# A nanobody interface with a PadR family regulator

## The starting interface

The starting design was a 124-residue nanobody directed at a PadR family transcriptional regulator from Thermoprotei, possibly a single domain of that protein. All structures and binding outcomes described here were computed, and none was measured experimentally.

Target sequence: MAYQRLVKKMTIENLWMYILRLLVEKPMYGGEIIQALRERFGIKSAAVTIYVVLYRMEREGLIKKVKEDKKRGKRDGRAYYKPTIKGIKTLEQGLEFIKSTYMKLQVGEKDVNEIQR

Starting nanobody: QVKLEESGGGSVQTGGSLRLTCAASGRTYMVAGYGWFRQAPGKEREFVSGIRVKSGSTGYADSVKGRFTISRDNAKNTVDLQMNSLKPEDTAIYYCAATWYGGDDWDEDDFAYWGQGTQVTVSS

Predicted structure:
């Protein structure tokens, strides 16, 4: 079904956008990310899928592990992530693409880019 | 993109004051914090002061505490750095920067958007 295929493409196949959006708010570990994806975005995904996506995002340079937090006083054994500059700029590109696509599909000639030339 | 434009730089004598202003435009609704950084000749760029958009919480480098005050005007979308009791060691290029990251620290690596910089020169 076309709509269900769109939802999958926009969510499960592009989790990196939602994960980055969460991580700009605060550092999170994998369990927090899984819970927040469900609670904030209604995205249900297997834990192993999320860890594979996190691994890929780290290798792509979109996120990095947080250095030990002195405020906590001890390590809890969890890997916390935060976005990189590349990650933030990549998220901005994704949001701009979605906005531009929405504007084109809604009413094409109301795109302000042509008016502002 | 977030565009940042600094103004208010210039030359003053030791003990003088300057007010820097950073005008932010573009997609500023996602910005979680603004910062001022500076770089003196031959030195690494260093944090000076920062302000969080949502909480209004501020931070200062130890070297400027009590002398510099950061403030933000939501309506004008500007961030000001009031610099009092200026010293020759405050001579540097001052950069306005913005971050989407809402963490508690002022790590330069978290700032994705930077202004061109404005020169501040403090003479004896």
């Amino acid at each position: 079904m076309a709509y269900q295929r769109l939802v999958k493409k926009m969510t499960i196949e592009n989790l990196w956008m939602y994960i980055l959006r969460l991580l700009v708010e605060k550092p999170m570990y994998g369990g927090e990310i899984i819970q927040a994806l469900r609670e904030r975005f209604g995205i249900k995904s297997a834990a192993v899928t999320i860890y594979v996506v996190l691994y890929r995002m780290e290798r792509e340079g979109l996120i990095k592990k947080v250095k030990e937090d002195k405020k906590r006083g001890k390590r809890d054994g969890r890997a916390y992530y935060k976005p990189t500059i590349k990650g933030i700029k990549t998220l901005e590109q994704g949001l701009e693409f979605i906005k531009s696509t929405y504007m084109k599909l809604q009413v094409g000639e109301k795109d302000v880019n042509e008016i502002q030339r | 993109q977030v565009k940042l434009e600094e103004s208010g730089g210039g030359s003053v004598q030791t003990g003088g004051s300057l007010r820097l202003t950073c005008a932010a435009s573009g997609r500023t609704y996602m910005v979680a914090g603004y910062g001022w950084f500076r770089q003196a000749p031959g030195k690494e760029r260093e944090f000076v002061s920062g302000i969080r958009v949502k909480s209004g919480s501020t931070g200062y480098a130890d070297s400027v505490k009590g002398r510099f005050t950061i403030s933000r005007d939501n309506a004008k979308n500007t961030v000001d750095l009031q610099m009092n009791s200026l010293k020759p060691e405050d001579t540097a290029i001052y950069y306005c920067a913005a971050t989407w990251y809402g963490g508690d620290d002022w790590d330069e690596d978290d700032f994705a958007y930077w202004g061109q910089g404005t020169q501040v020169t403090v003479s004896s």

Residues are numbered sequentially along each chain, not by an antibody scheme. The nanobody engaged the target mainly through CDR3. Its W100 lay against the target's helical residues I88, L91, E92 and L95, while Y101 covered V24, P27 and the strand residues K82 and P83. The backbone of binder G102 hydrogen-bonded to that of target V24. Further along CDR3, D110 formed a salt bridge with target K82, A112 rested on I85, and Y113 both leaned on and hydrogen-bonded to E92.

In CDR1, R27 contacted target E96 and formed a salt bridge with it, and M30 lay against target R21. Framework residue Q1 made a backbone hydrogen bond to target E92.

Each variant was made from the parent sequence, meaning the best design up to that point, and compared with it. Every edit was in the binder.

## CDR3 and its neighbors along the target helices

The first variant combined W100L and G102N, and the modelled interaction got weaker. Leucine offers much less surface than the tryptophan that had spanned target I88, L91, E92 and L95, while asparagine added a side chain beside the backbone bond to V24. The variant could not be placed reliably on the target, and this result alone did not separate the edits.

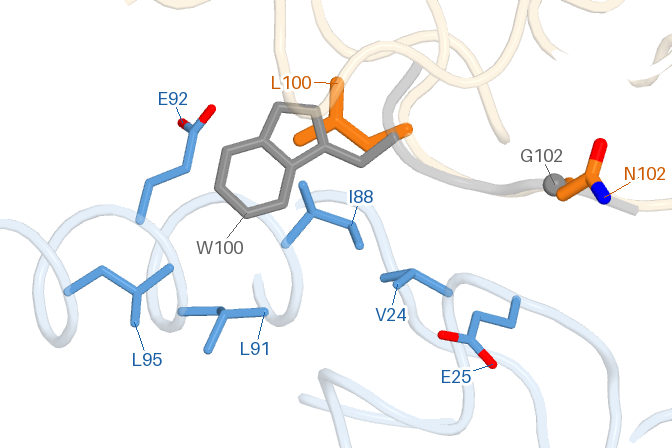
W100L and G102N near target V24, E25, I88 and L95, with old side chains in gray, new ones in orange and target residues in blue. These views use one predicted model apiece and draw its polar contacts as dashes; the text counts only contacts that most of the models share.

F111L with Y113D was predicted to impair binding. Binder F111 had only grazed target I85, but Y113 had supplied a ring and a hydrogen bond to target E92. Aspartate may have been repelled by that glutamate, although the binding mode was too uncertain to show it.

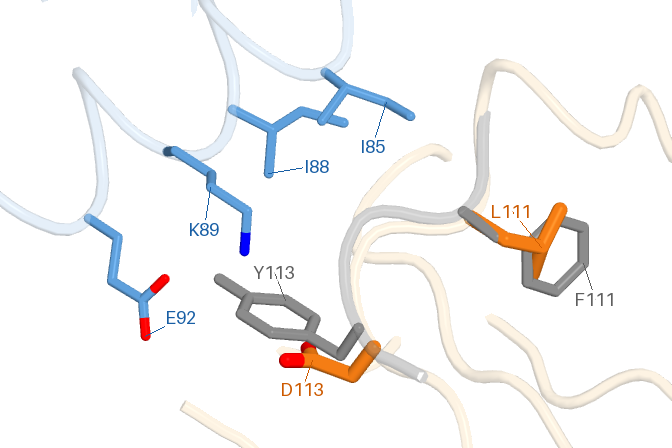
Y113D and F111L with target I85, I88, K89 and E92.

The pair D110Y and F111V was expected to reduce affinity. Tyrosine could not reproduce the salt bridge from D110 to target K82, and valine shrank a side chain at the edge of target I85. Either change could have contributed to the lack of a well-defined complex.

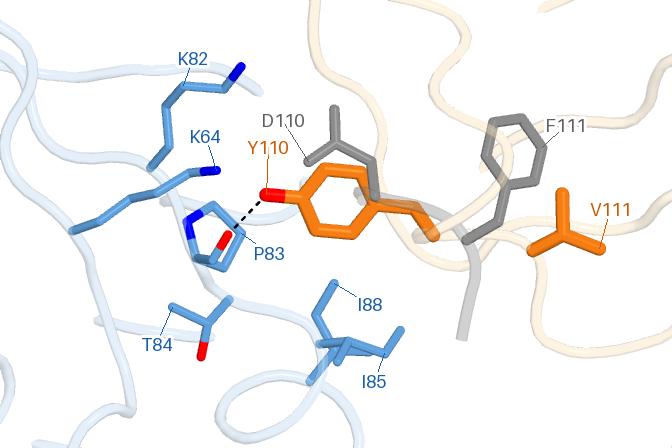
D110Y and F111V with target K82, P83, I85 and I88.

With G103P and D109N, the modelled interface deteriorated. Both binder positions had been peripheral, G103 brushing target E25 and D109 brushing K64 and I85, so lost contacts hardly explained the uncertain placement. Proline may have restricted the loop, or the removed charge may have mattered.

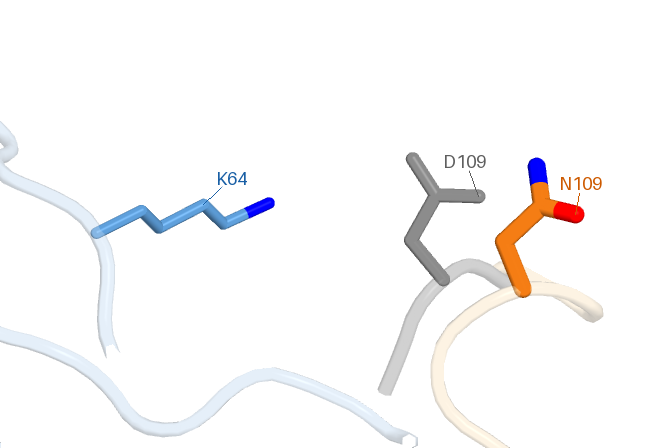
D109N beside target K64.

W100Y together with Y101L weakened the modelled interaction. The edits reduced the ring that had reached target I88 and L95 and removed the ring over V24, P27, K82 and P83. No dependable binding mode emerged, perhaps because both adjoining patches were covered less well.

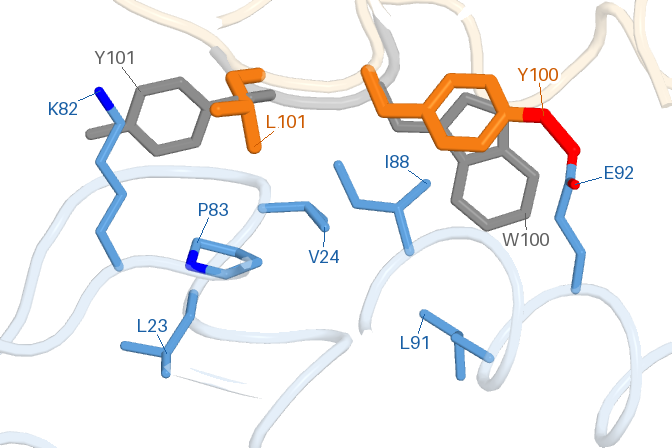
Y101L and W100Y with target V24, K82, P83, I88 and L91.

Y101H and Y113N were together predicted to impair binding. Smaller, more polar residues replaced the tyrosines facing target V24 and P83 on one side and E92 on the other. Both can form hydrogen bonds but bury less nonpolar surface, a possible reason why the binder's position became unclear.

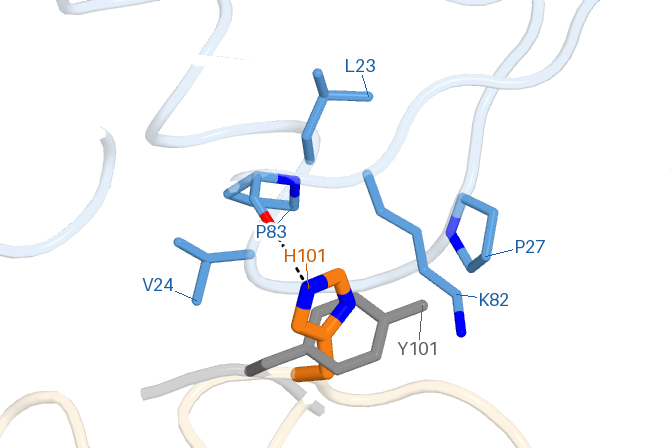
Y101H with target L23, V24, P27, K82 and P83.

A variant carrying R27K in CDR1 and Y113L in CDR3 was also expected to reduce affinity. Lysine kept the charge that had paired with target E96, though with different reach and geometry, while leucine lacked the hydroxyl to bond with target E92. The model gave no trustworthy arrangement from which to judge either edit.

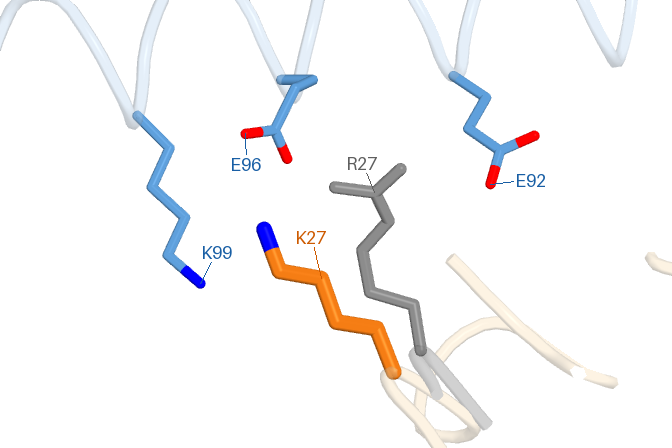
R27K near target E92, E96 and K99, with the variant laid onto the earlier design's pose.

## CDR3 positions 100 to 102

Y101N alone made the modelled interaction weaker. The complex was no longer well defined, and here a single edit was responsible. The short, polar amide probably could not replace a ring against target V24, P27, P83 and the side chain of K82.

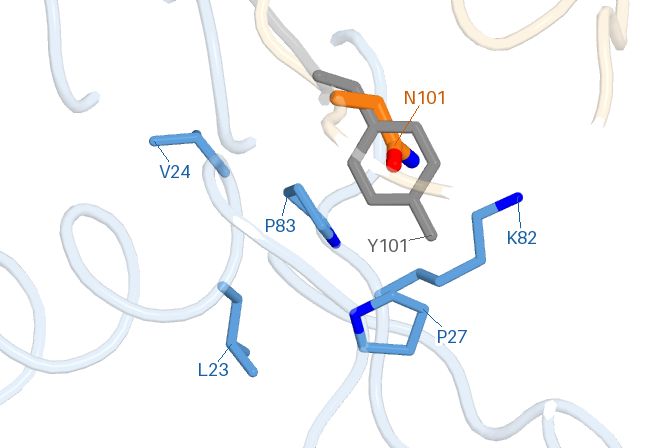
Y101N with target L23, V24, P27, K82 and P83.

W100M left predicted binding about the same. Methionine kept the contact with target I88 but gave up L91, E92 and L95. Meanwhile, binder M30 left target R21 and settled against E92 and L95, apparently covering part of the vacated surface. Tryptophan was therefore replaceable in the model, but the edit offered no clear gain and was not kept.

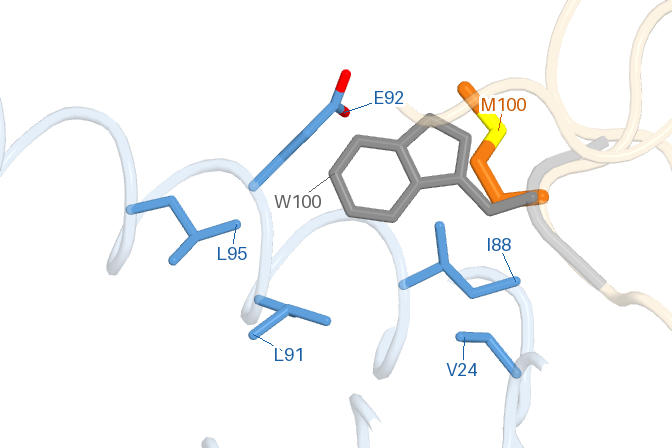
W100M with target V24, I88, L91, E92 and L95.

The single edit Y101K was predicted to impair binding. It brought a flexible, positively charged side chain to a largely nonpolar patch that included target K82. Poorer packing and charge repulsion were both plausible, but no reliable placement was available to distinguish them.

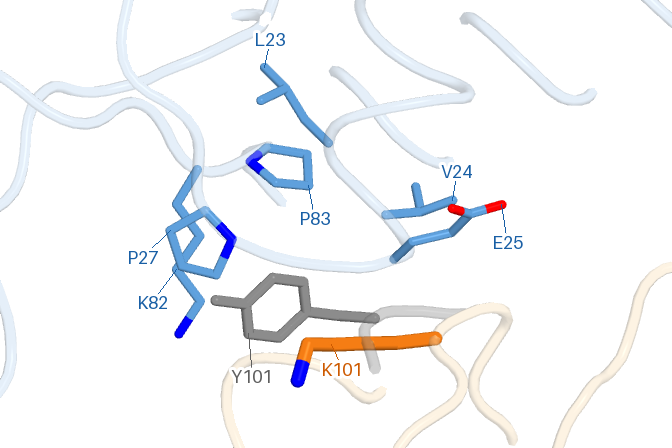
Y101K with target V24, E25, P27, K82 and P83.

With G102N alone, the modelled interaction got stronger. Asparagine preserved the backbone hydrogen bond to target V24 and added contact with E25, and binder Y113 gained contact with target K89. A small polar side chain seemed to suit this spot beside a glutamate, adding surface without disturbing the backbone. This variant became the parent sequence. It differed from the first variant only at position 100, which implicated W100L in that earlier result.

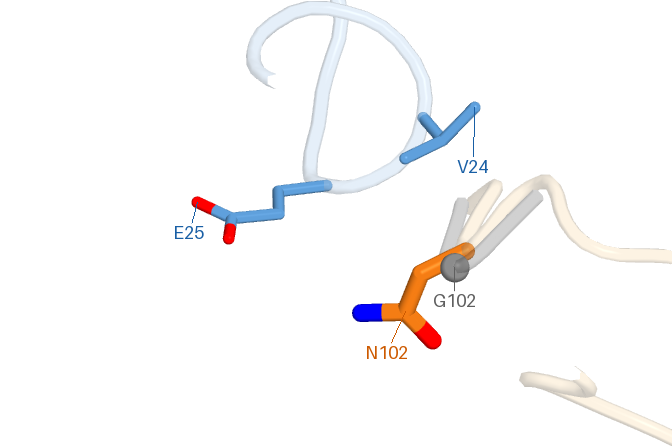
G102N beside target V24 and E25.

W100L combined with the reversion N102G caused the modelled interface to deteriorate. The edits removed the tryptophan's broad surface and the asparagine's contact with target E25, and the binding mode became uncertain. Since the starting design had a defined complex with G102, this again pointed to leucine. Hydrophobicity alone seemed insufficient at position 100, where unbranched methionine may have adapted more easily.

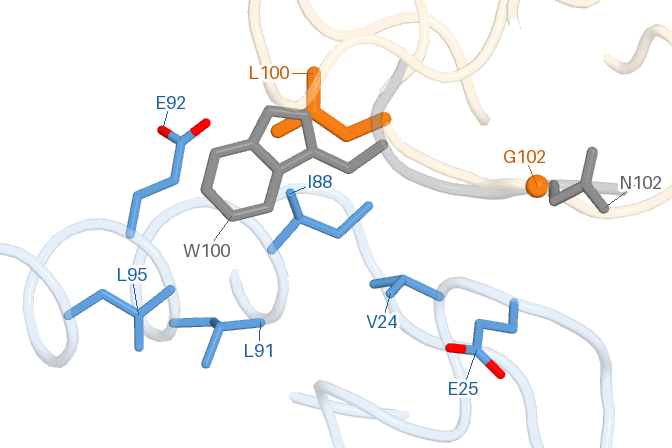
W100L and N102G with target V24, E25, I88, L91 and L95.

## The CDR3 aromatic positions and CDR1

F111E with Y113K was expected to reduce affinity sharply. In the parent sequence, Y113 lay against target I88, K89 and E92 and hydrogen-bonded to E92. Lysine might have paired with that glutamate, but it also lacked the ring and approached K89, while F111E put a charge near target I85. No convincing complex formed in the model.

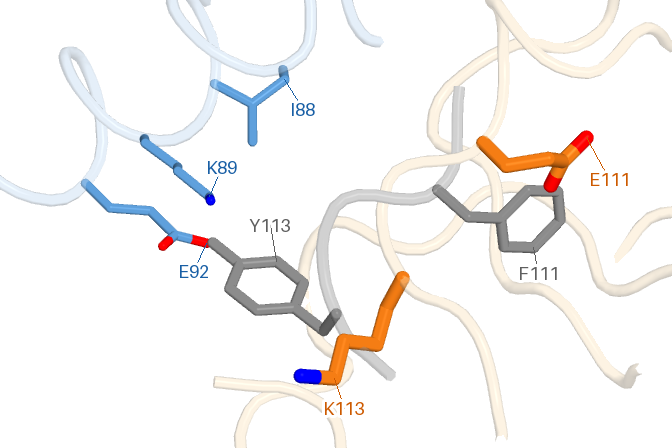
Y113K and F111E with target I88, K89 and E92.

Y101N and Y113P together made the modelled interaction much weaker, with no settled position for the binder. Y101N had already been unfavorable in the starting sequence. Proline additionally removed the ring and hydroxyl facing target E92 and may have strained the base of CDR3, though its own share was unknown.

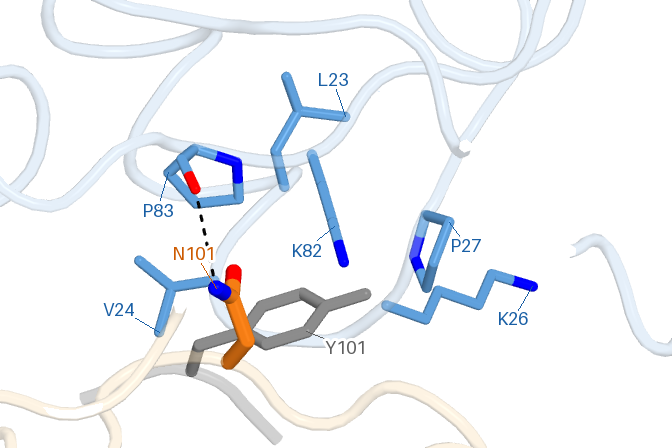
Y101N with target V24, K26, P27, K82 and P83.

Y29S in CDR1, paired with Y101I, was predicted to improve binding. Isoleucine kept target P83 and reached I88, but gave up V24, P27 and K82. Binder R27 also lost its packing against target E96, and position 29 made no persistent target contact with either residue. The contacts thus did not readily explain the gain, although they showed that a nonaromatic, hydrophobic residue could serve at 101. Both edits entered the parent sequence.

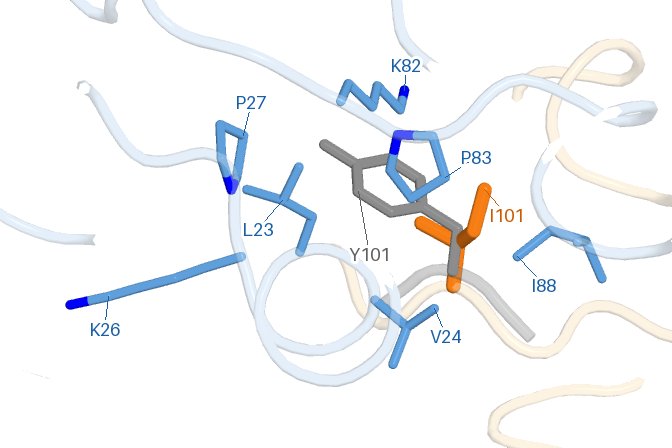
Y101I with target V24, P27, K82, P83 and I88.

With W100R and I101L, the modelled interface deteriorated markedly. Arginine brought a charge to the mostly nonpolar surface around target I88, L91 and L95, despite the nearby E92. Leucine changed the branching of the side chain that had touched target P83 and I88. The placement was unreliable, and neither edit could be blamed alone.

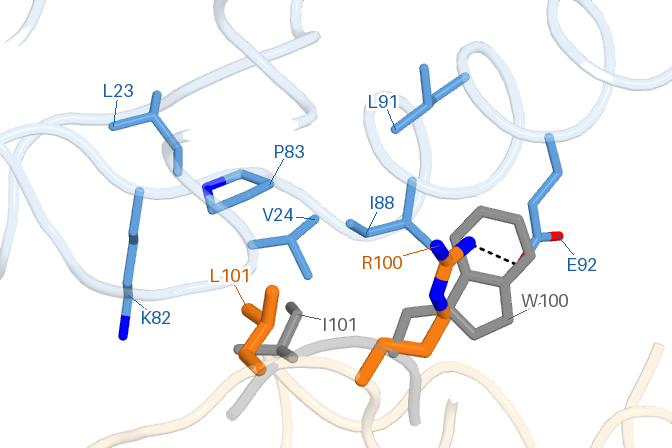
W100R and I101L with target V24, P83, I88, L91 and E92.

W100Y with Y113H was predicted to impair binding severely. The nanobody shifted, and neither new ring held a lasting target contact. Binder I101 picked up target K82, T84 and I85, but the Q1 bond to target E92, the R27 salt bridge to E96 and the N102 backbone bond to V24 all disappeared. Keeping both positions aromatic was evidently not enough to hold the original orientation.

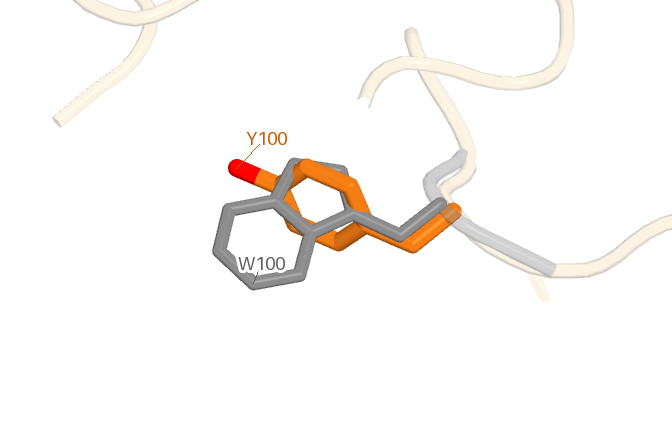
W100Y, with the old binder laid onto the new pose and no target residue close enough to be drawn.

G33M in CDR1, together with the reversion I101Y, was expected to enhance affinity. Tyrosine again covered target V24, P27, K82 and P83. Binder M30 lay against target R21 and D104 gained a salt bridge with target R72, while Y113 lost contact with K89. M33, like the glycine before it, had no stable target contact, so any effect it had was probably indirect. The edits were not tested separately, and both were kept.

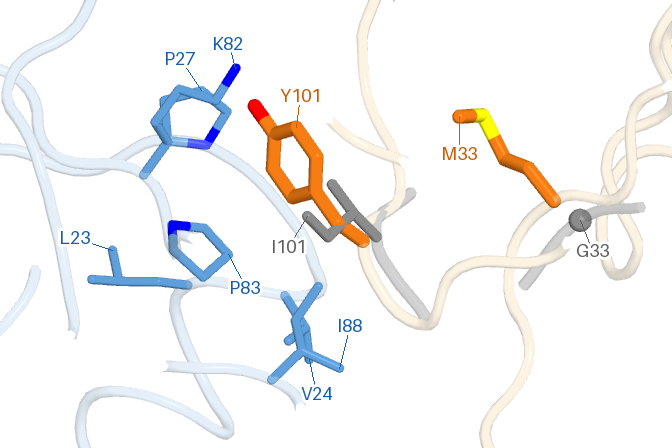
I101Y and G33M with target V24, P27, K82, P83 and I88.

## The complete interface

This last variant was the best overall. Its interface was modelled with confidence, and its predicted binding was far stronger than that of the starting design.

Final nanobody: QVKLEESGGGSVQTGGSLRLTCAASGRTSMVAMYGWFRQAPGKEREFVSGIRVKSGSTGYADSVKGRFTISRDNAKNTVDLQMNSLKPEDTAIYYCAATWYNGDDWDEDDFAYWGQGTQVTVSS

The net edits were Y29S, G33M and G102N. Because the design differed from the G102N variant only by Y29S and G33M, the further predicted gain appeared to come from one or both CDR1 edits, possibly through loop shape.

In the final model, binder W100 also reached target V24, A112 also reached I88, and D107 formed a salt bridge with target K70. Binder N102 retained its backbone bond to V24, although its packing against E25 was no longer evident. Binder R27 still paired with target E96 but lay close to the like-charged K99.

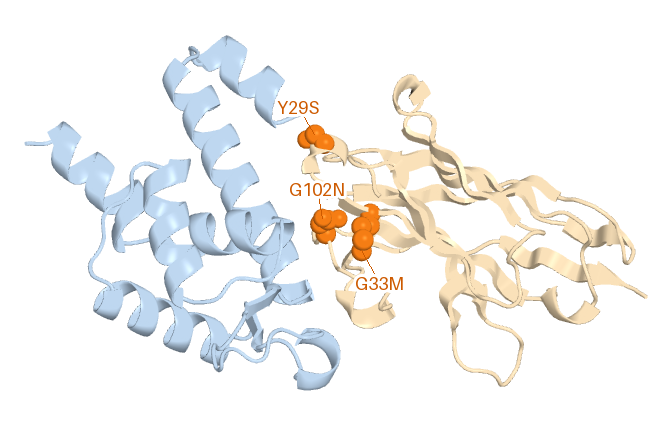
The final complex, with the target in pale blue, the binder in pale orange and the side chains that differ from the start as orange spheres.

## What the target wants from a binder

The predictions favored broad nonpolar cover of target V24, P27, P83, I88, L91 and L95, supplied by binder positions 100 and 101. Tryptophan suited 100, and methionine was tolerated with apparent help from M30. Tyrosine suited 101, and isoleucine was workable alongside Y29S. At 102, the predictions preferred asparagine to glycine, with the backbone bond to target V24 intact.

They also supported keeping Y113 against target I88 and E92, although it was only ever replaced alongside another edit. Around this core, the best model matched charges: binder D104, D107 and D110 with target R72, K70 and K82, and binder R27 with target E96. In CDR1, S29 and M33 were favored as a pair, without persistent target contact.

The clearest substitutions to avoid, according to the predictions, were leucine at 100 and asparagine or lysine at 101. Paired edits that introduced arginine or tyrosine at 100, replaced Y113, or altered F111, D110, D109 or G103 also fared poorly, though their individual effects remained unresolved.